User: The target is the Obg domain of the GTPase Obg from Halorhodospira halophila: MRFVDEVTFVVRAGDGGDGCVHFRREKYVPRGGPDGGDGGRGGSVYLEGDEGLNTLVDYRHDRFFSAESGEAGGGRQCTGRSGVDRILPVPVGTLVMDEGTGEVIGDVTRDGERLLVAAGGRGGLGNLHFKSSTNRAPRQSTEGTAGESRELRLELQLL

The starting binder is this nanobody: QVKLQESGGGLVQPGGSLRLSCASSVPISSFQLMGWYRQAPGKQRELVAGIVGDDLTFYADSVKGRFTISRDDAKNTVFLQMNSLTTEDTAVYYCNAQIYRRGQAYEYWGQGTQVTVSS

A model of the two together, with the target as the first chain:
């Protein structure tokens, strides 16, 4: 097993899913009221301390890791499924920095500790959210927001 | 069905430039990551450059300062501008796109385009 104590890689959290524009099908009505559901949230990326690890070698070759995007909303008020988070195991004692800004994001100091490194995007709003007394059949929705992206620098503290 | 098609490869002299293109059959905004890899004869495929979102790029150390990755969403195309080429850059260059879904990374690859740097 090769020892590696410093790596860089990029993480991308999932995007939120878009909100849906949808209308109920009702007999003798060309367009029923709004029933478009919201998009799901995007999954976030975390690093997780693992006391069974003592090297960053698993990250030497792979330079990209992402979490799942949320799904779009559907008709019948169906909320899109939220994206699954991505959990990346690292040794306890790993210092985490944003390579682009130079800021320290955090220090993973305990087994099982999770450090958020990229937040998932928010789901968009379906057209049901825009119903009002003056807009009874809205045709508007919002898009999901983008998940965060970061280039990370990880340093394992060996003492 | 996702299809990636590279173009722009060819024969070039040392010190020259080439611009590779990777056209996608689907909007490139649907991918979380796009990048370029290369494989020289007898060597492992290696990362050259990646782009995440509109403006987060990263490069292999061997190409930093010489290569630039970019994207044009209107054309569904990712580009690799390669300057100051050397014979060490001779390889088949592959476009790659990735999306993470249901606990799995899905990768899509182009068929490759040959770049040959020779006097």
């Amino acid at each position: 097993m090769r020892f590696v104590d410093e790596v860089t890689f990029v993480v991308r959290a999932g995007d939120g899913g878009d909100g849906c524009v949808h209308f109920r099908r009702e007999k003798y009505v060309p367009r029923g009221g709004p029933d478009g559901g919201d998009g799901g949230r995007g999954g976030s990326v975390y690093l997780e301390g693992d006391e069974g690890l003592n090297t960053l070698v698993d990250y030497r070759h792979d330079r990209f890791f992402s979490a799942e995007s949320g799904e779009a909303g559907g008709g019948r008020q169906c909320t899109g499924r939220s994206g699954v988070d991505r959990i990346l195991p690292v040794p306890v004692g790993t210092l985490v920095m944003d390579e682009g800004t130079g800021e320290v994001i955090g220090d993973v100091t305990r087994d099982g500790e999770r450090l958020l490194v990229a937040a998932g995007g928010r789901g968009g709003l379906g057209n049901l959210h825009f119903k009002s007394s003056t807009n009874r059949a809205p045709r508007q929705s919002t898009e999901g927001t983008a998940g965060e992206s970061r280039e990370l620098r990880l340093e394992l503290q060996l003492l | 069905q996702v299809k990636l098609q590279e173009s722009g490869g060819g024969l070039v002299q040392p010190g020259g430039s080439l611009r590779l293109s990777c056209a996608s059959s689907v909007p490139i905004s649907s991918f979380q990551l796009m990048g370029w890899y290369r494989q020289a004869p007898g060597k492992q495929r290696e990362l050259v450059a990646g782009i995440v979102g509109d403006d987060l790029t990263f490069y292999a150390d061997s190409v930093k300062g010489r290569f630039t990755i970019s994207r044009d969403d209107a054309k569904n195309t990712v580009f690799l501008q390669m300057n100051s080429l050397t014979t060490e850059d001779t390889a088949v260059y592959y476009c790659n796109a990735q999306i993470y879904r249901r606990g799995q990374a899905y990768e899509y690859w182009g068929q490759g385009t040959q770049v040959t740097v020779s006097s």

How does it sit on the target?

Expert: The structures and binding outcomes here all come from computation, not measurement. Numbering is sequential along each chain, not an antibody scheme.

In CDR1, Gln32 lies against the target's Arg12 and Ser66 and hydrogen-bonds to Ser66 and the Ala67 backbone, while Leu33 touches the target's Phe64. Framework Leu47 and CDR2's Val52 and Phe58 together cover the target's Val10, Arg12, Arg63 and Phe64, and Leu56 reaches its Ser149 and Arg150.

In CDR3, Tyr100 rests on the target's Ser66, Ala67, Glu68 and Arg86. Arg102 hydrogen-bonds through its backbone to the target's Glu68 and forms a salt bridge with Glu71, though it also lies near the like-charged Arg81.

User: Taking the best design so far as each candidate's parent, what does swapping the binder's glycine 50 to leucine do?

Expert: It is predicted to destabilize the complex greatly, so the parent stays. Gly50, in CDR2, only grazes the target's Phe64, and with leucine there is no reliable model of the complex. Glycine has no side chain, so there may be too little room for leucine.

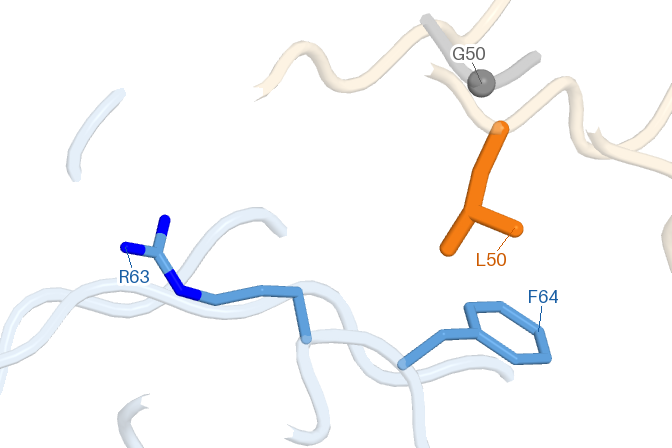
Glycine 50 to leucine near the target's Arg63 and Phe64, with the old residue gray, the new one orange and target residues blue. Only one of the repeated predictions is pictured each time, with dashes for its possible hydrogen bonds; the description keeps to bonds found in a majority of the models.

User: What about glutamine 32 to aspartate with arginine 101 to lysine?

Expert: This pair is predicted to destabilize the complex and is dropped. No dependable pose emerges. Aspartate is shorter and lacks the amide that can donate hydrogen bonds to the target's Ser66 and Ala67. Arg101, in CDR3, only brushes the target's Glu68, so position 32 is the likelier cause, though the swaps are not separated.

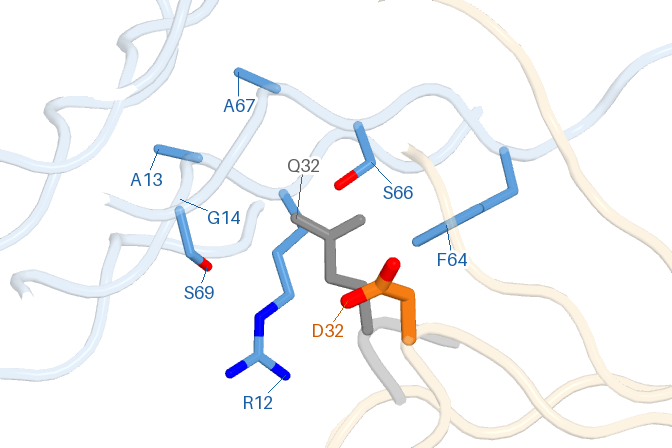
Glutamine 32 to aspartate, with the target's Arg12, Ser66 and Ala67.

User: And phenylalanine 58 to aspartate?

Expert: The prediction is a large destabilization, and the parent stands. The ring of Phe58 covers the target's Val10, Arg63 and Phe64, whereas the aspartate candidate has no trustworthy placement. A small, charged group is probably a poor cover for this largely nonpolar patch.

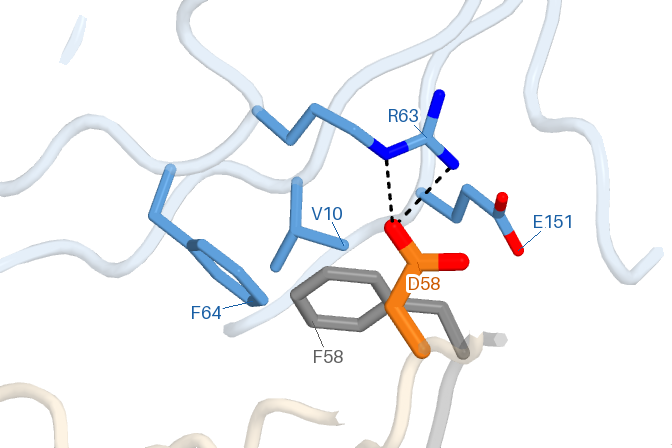
Phenylalanine 58 to aspartate, with the target's Val10, Arg63 and Phe64.

User: How does glutamine 32 to methionine fare?

Expert: It is predicted to destabilize the complex severely, so glutamine stays. The binder's position becomes uncertain. Methionine is similar in size but cannot replace the amide's hydrogen bonds, which suggests that filling the space beside the target's Ser66 and Ala67 is not enough.

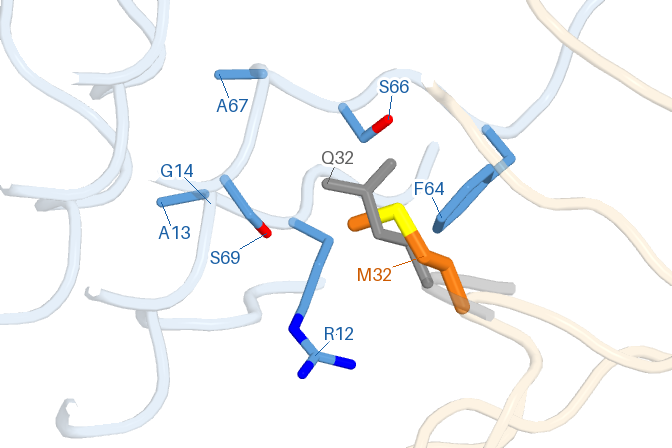
Glutamine 32 to methionine, with the target's Arg12, Ser66 and Ala67.

User: What happens with alanine 105 to aspartate?

Expert: This swap is predicted to stabilize the complex greatly, and the candidate becomes the parent. Ala105, in CDR3, has no lasting contact with the target, but aspartate forms a salt bridge with Arg86 on a target strand. That charge pair is the likely source of the gain, which comes even though the binder's Phe58 loses contact with the target's Phe64.

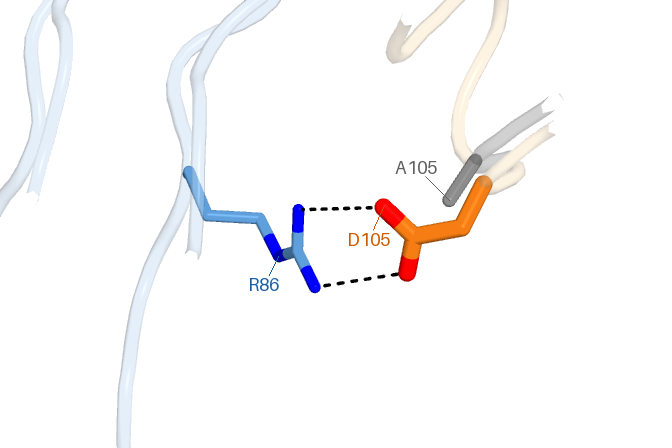
Alanine 105 to aspartate, with the target's Arg86.

User: What does glutamine 32 to tyrosine do?

Expert: A large destabilization is predicted, so it is not kept. In this parent, Gln32 retains its earlier contacts, also touches the target's Phe64, and hydrogen-bonds through its backbone to Arg12. Tyrosine yields no reliable pose. Its hydroxyl can hydrogen-bond, but the bulky ring probably cannot put it where the amide sits.

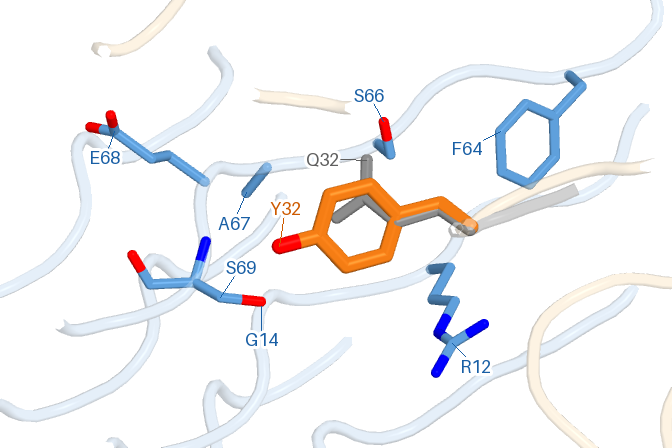
Glutamine 32 to tyrosine, laid onto the parent's pose, with the target's Arg12, Phe64, Ser66 and Ala67.

User: And aspartate 105 to tryptophan?

Expert: The complex is predicted to be strongly destabilized, and aspartate remains. Tryptophan has no charge to pair with the target's Arg86, and no convincing pose is found. Its bulk may add to the cost of losing the salt bridge.

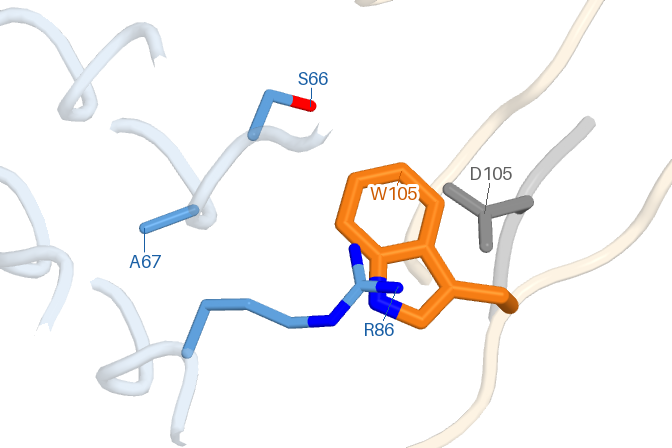
Aspartate 105 to tryptophan, with the target's Ser66, Ala67 and Arg86.

User: What about leucine 33 to methionine with tyrosine 100 to arginine?

Expert: Together they are predicted to stabilize the complex, and both enter the parent. Met33 touches the target's Phe64 as leucine does. Arg100 keeps tyrosine's contacts with the target's Ala67 and Arg86, gives up Ser66 and Glu68, and brings a positive charge close to Arg86. These contacts do not explain the gain, and neither swap can be credited alone.

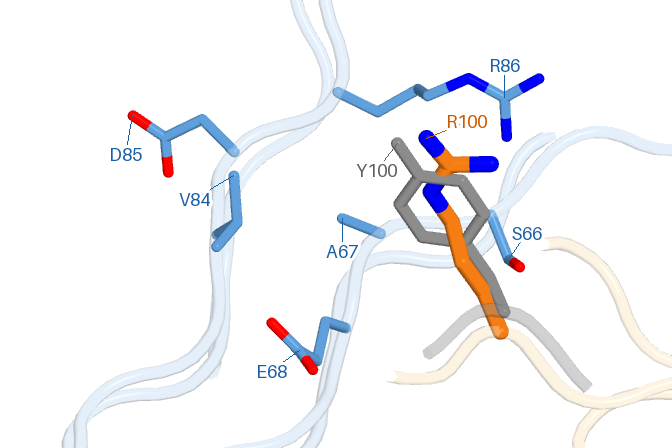
Tyrosine 100 to arginine, with the target's Ser66, Ala67, Glu68 and Arg86.

User: How about phenylalanine 58 to tyrosine with tyrosine 59 to glutamine?

Expert: This candidate is predicted to destabilize the complex sharply and is set aside. Tyr58 still lies against the target's Val10 and Arg63, while its CDR2 neighbor Gln59 loses only a faint contact with Arg63. Such small changes leave the size of the loss unexplained.

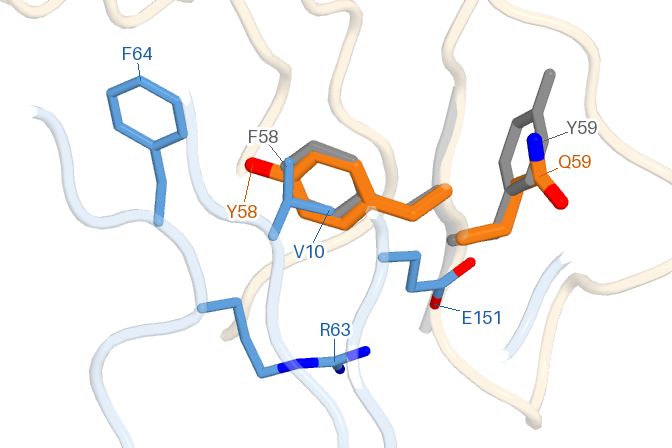
Phenylalanine 58 to tyrosine and tyrosine 59 to glutamine, with the target's Val10, Arg63 and Phe64.

User: And phenylalanine 58 to tryptophan with aspartate 105 to serine?

Expert: These are predicted to destabilize the complex greatly, leaving the parent unchanged. Trp58 keeps the target's Arg63 but trades Val10 for Phe64. Ser105 only skims the target's Arg86, with no salt bridge. Losing that pairing plausibly matters, though the larger ring may contribute.

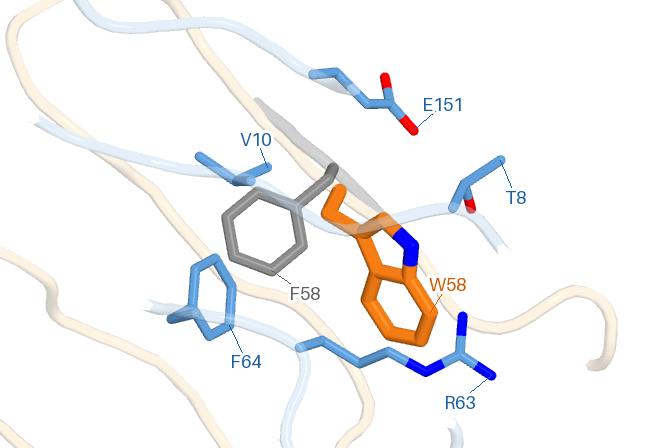
Phenylalanine 58 to tryptophan, with the target's Val10, Arg63 and Phe64.

User: What comes of valine 52 to threonine with arginine 100 to tryptophan?

Expert: A large predicted destabilization rules the pair out. In the parent, Val52 touches the target's Val10, Arg12 and Phe64; the more polar threonine loses Val10. Trp100 adds the target's Ser66 and Glu68 to Ala67 and Arg86. The binder's Asp54 gains a salt bridge to the target's Arg12 and a hydrogen bond to Ser149, while Gln32 loses its hold on Arg12. The new contacts apparently fail to offset what is disturbed.

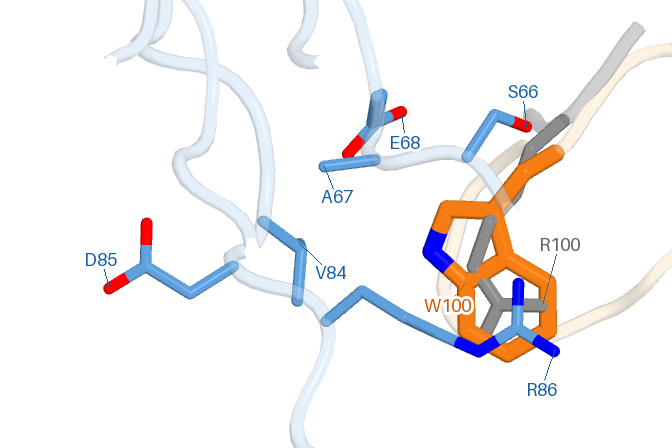
Arginine 100 to tryptophan, with the target's Ser66, Ala67, Glu68 and Arg86.

User: What does methionine 33 to isoleucine do?

Expert: It is predicted to destabilize the complex, so methionine stays. Both side chains touch the target's Phe64, but with isoleucine the salt bridge between the binder's Asp105 and the target's Arg86 disappears. The stiffer, branched side chain may subtly change how CDR3 sits.

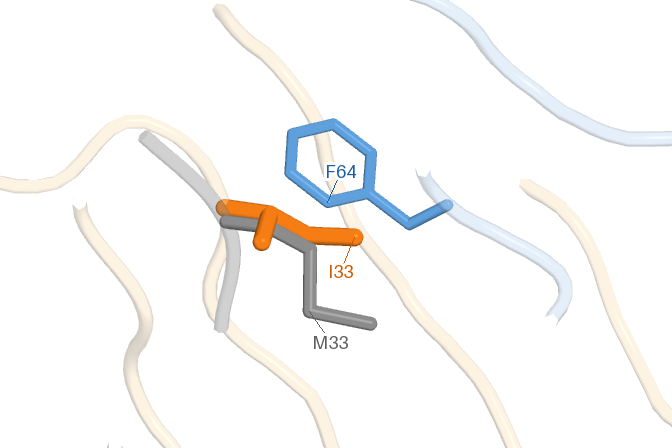
Methionine 33 to isoleucine, with the target's Phe64.

User: And valine 52 to leucine with arginine 100 to tyrosine?

Expert: The predicted effect is to destabilize the complex, and the parent is retained. Leu52 keeps valine's contacts with the target's Val10, Arg12 and Phe64. Tyr100 regains the target's Ser66 and Glu68 and removes the like charge beside Arg86. The contacts offer no clear reason for the loss, and either swap could be responsible.

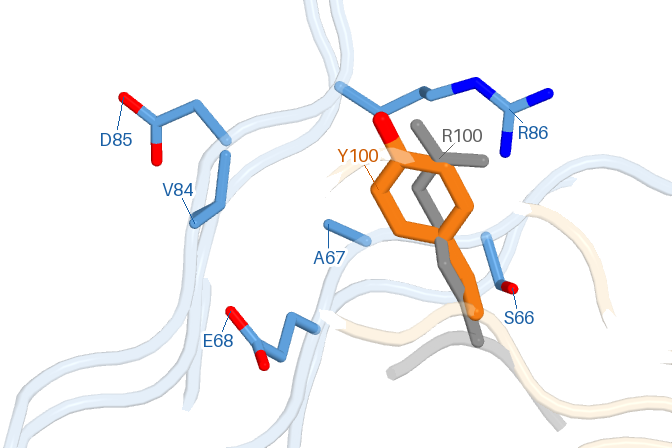
Arginine 100 to tyrosine, with the target's Ser66, Ala67, Glu68 and Arg86.

User: What about phenylalanine 31 to arginine with glutamine 98 to asparagine?

Expert: This candidate is predicted to destabilize the complex heavily and is discarded. The binder shifts on the target. In CDR1, Phe31 only grazes the target's Arg12, whereas Arg31 bonds to it through its backbone, pairs with Asp15 and hydrogen-bonds to the Gly144 backbone. In CDR3, Gln98 rests on the target's Phe64, but the shorter Asn98 only brushes Phe64 and Arg12.

The binder's Arg100 now hydrogen-bonds to the target's Ala13 backbone and presses against the like-charged Arg12, and Gln32 loses both Arg12 and Phe64. The new pose seems to cost more than its added bonds return.

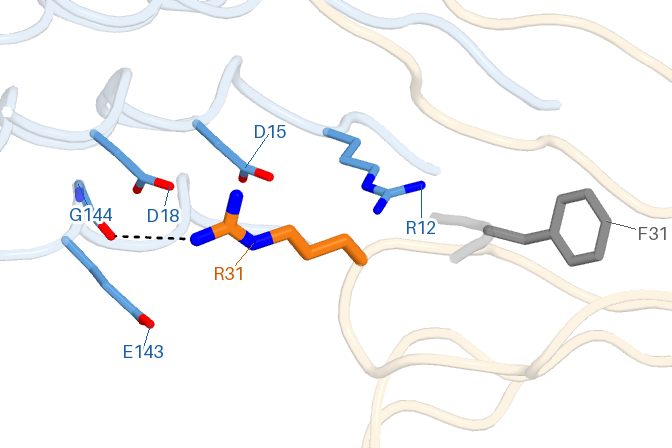
Phenylalanine 31 to arginine, with the old binder laid onto the new pose, near the target's Arg12, Asp15 and Gly144.

User: How do phenylalanine 31 to tyrosine and phenylalanine 58 to glutamine fare?

Expert: They are predicted to destabilize the complex, so neither is kept. Tyr31 meets the target's Arg12 as lightly as phenylalanine does. Gln58 keeps the target's Val10 but exchanges the ring's packing against Arg63 for a hydrogen bond to its backbone. That may be a poor trade, although position 31 could share the cost.

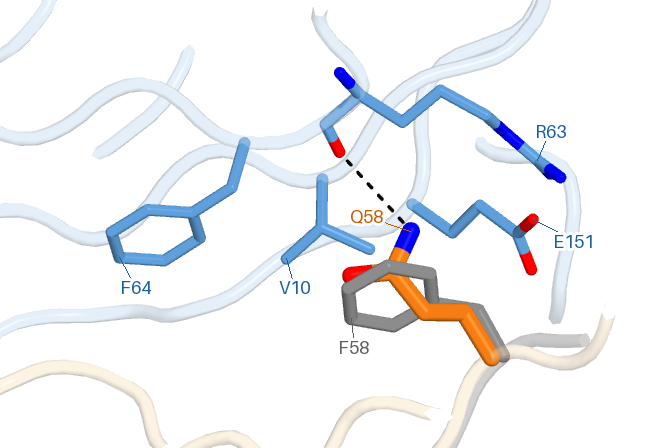
Phenylalanine 58 to glutamine, with the target's Val10, Arg63 and Phe64.

User: And phenylalanine 31 to proline?

Expert: Proline is predicted to destabilize the complex, and the parent holds. Position 31 still only skirts the target's Arg12. Next door, Gln32 touches the target's Ser66 but loses its hydrogen bond to it, while the binder's Arg100 gains one to the Ser66 backbone. Proline's constrained backbone may nudge Gln32 out of alignment.

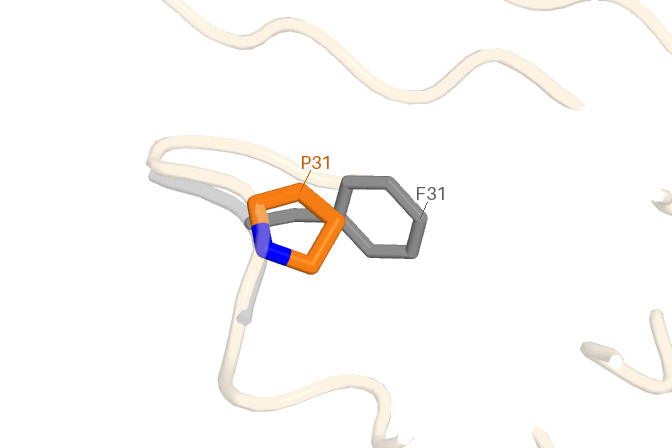
Phenylalanine 31 to proline, with no target residue close enough to be drawn.

User: What about glycine 103 to asparagine with glutamate 107 to lysine?

Expert: These CDR3 swaps are predicted to stabilize the complex, giving a new parent. Asn103 keeps glycine's light contact with the target's Glu68 and also brushes Val84. Glu107 has no steady partner, while Lys107 just reaches the target's Asp62. The binder's Val52 loses the target's Val10. Reversing a negative charge near Asp62 may help, but the contacts are faint and neither swap is tested alone.

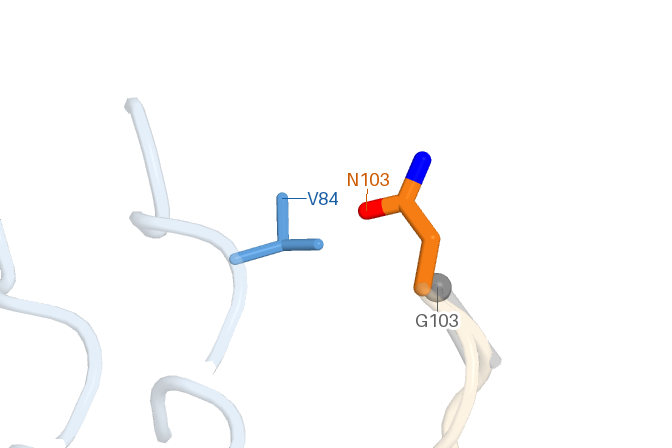
Glycine 103 to asparagine, with the target's Val84.

User: And glutamine 98 to glutamate with aspartate 105 to alanine?

Expert: The pair is predicted to destabilize the complex and is not adopted. Glu98 still rests on the target's Phe64, but Ala105 gives up the salt bridge with Arg86. The binder's Val52 regains the target's Val10, Tyr59 adds a backbone hydrogen bond to Arg63, and Arg102 nears the like-charged Arg81. The missing bridge is a likely cause, though a charge beside Phe64 could also hurt.

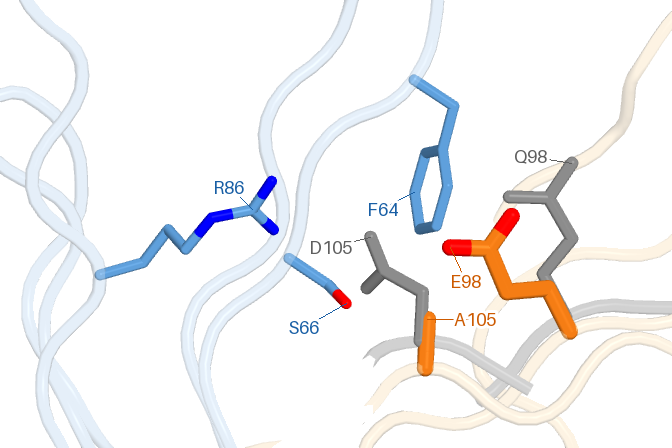
Glutamine 98 to glutamate and aspartate 105 to alanine, with the target's Phe64, Ser66 and Arg86.

User: Which design comes out best overall?

Expert: It is the parent carrying Met33, Arg100, Asn103, Asp105 and Lys107: QVKLQESGGGLVQPGGSLRLSCASSVPISSFQMMGWYRQAPGKQRELVAGIVGDDLTFYADSVKGRFTISRDDAKNTVFLQMNSLTTEDTAVYYCNAQIRRRNQDYKYWGQGTQVTVSS

Its interface is modelled with confidence, and it is predicted to form a far more stable complex than the starting design.

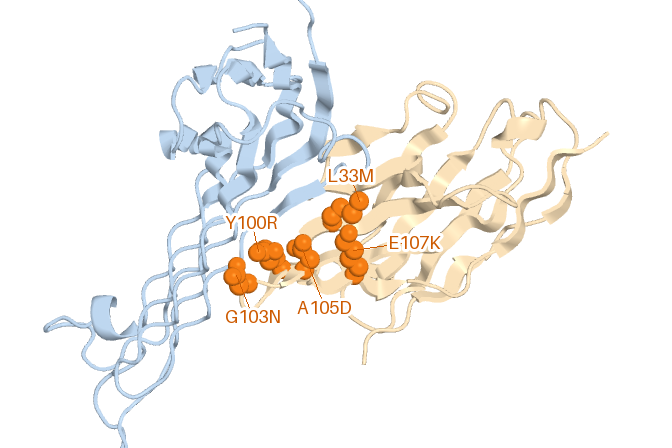
The whole final complex, with the target pale blue, the binder pale orange and side chains that differ from the start as orange spheres.

User: What does this target want from a binder?

Expert: The predictions favor aspartate at binder position 105, paired with the target's Arg86, and glutamine at 32, hydrogen-bonded to the target's Ser66 and Ala67 backbone. Every candidate that replaces either fares worse.

Around the target's Val10, Arg12, Arg63 and Phe64, they favor closely fitted nonpolar side chains: phenylalanine at 58, valine at 52 and methionine rather than isoleucine at 33, with glycine left at 50. Gln98 also rests on this surface. Leu47, Leu56 and the Arg102 backbone add contacts but are never varied. Arg100, Asn103 and Lys107 belong to favorable pairs, so their individual worth is uncertain.

The predictions disfavor leucine at 50, a negative charge at 58, proline at 31 and changes that disturb Gln32 or the Asp105 salt bridge, even when new contacts appear elsewhere.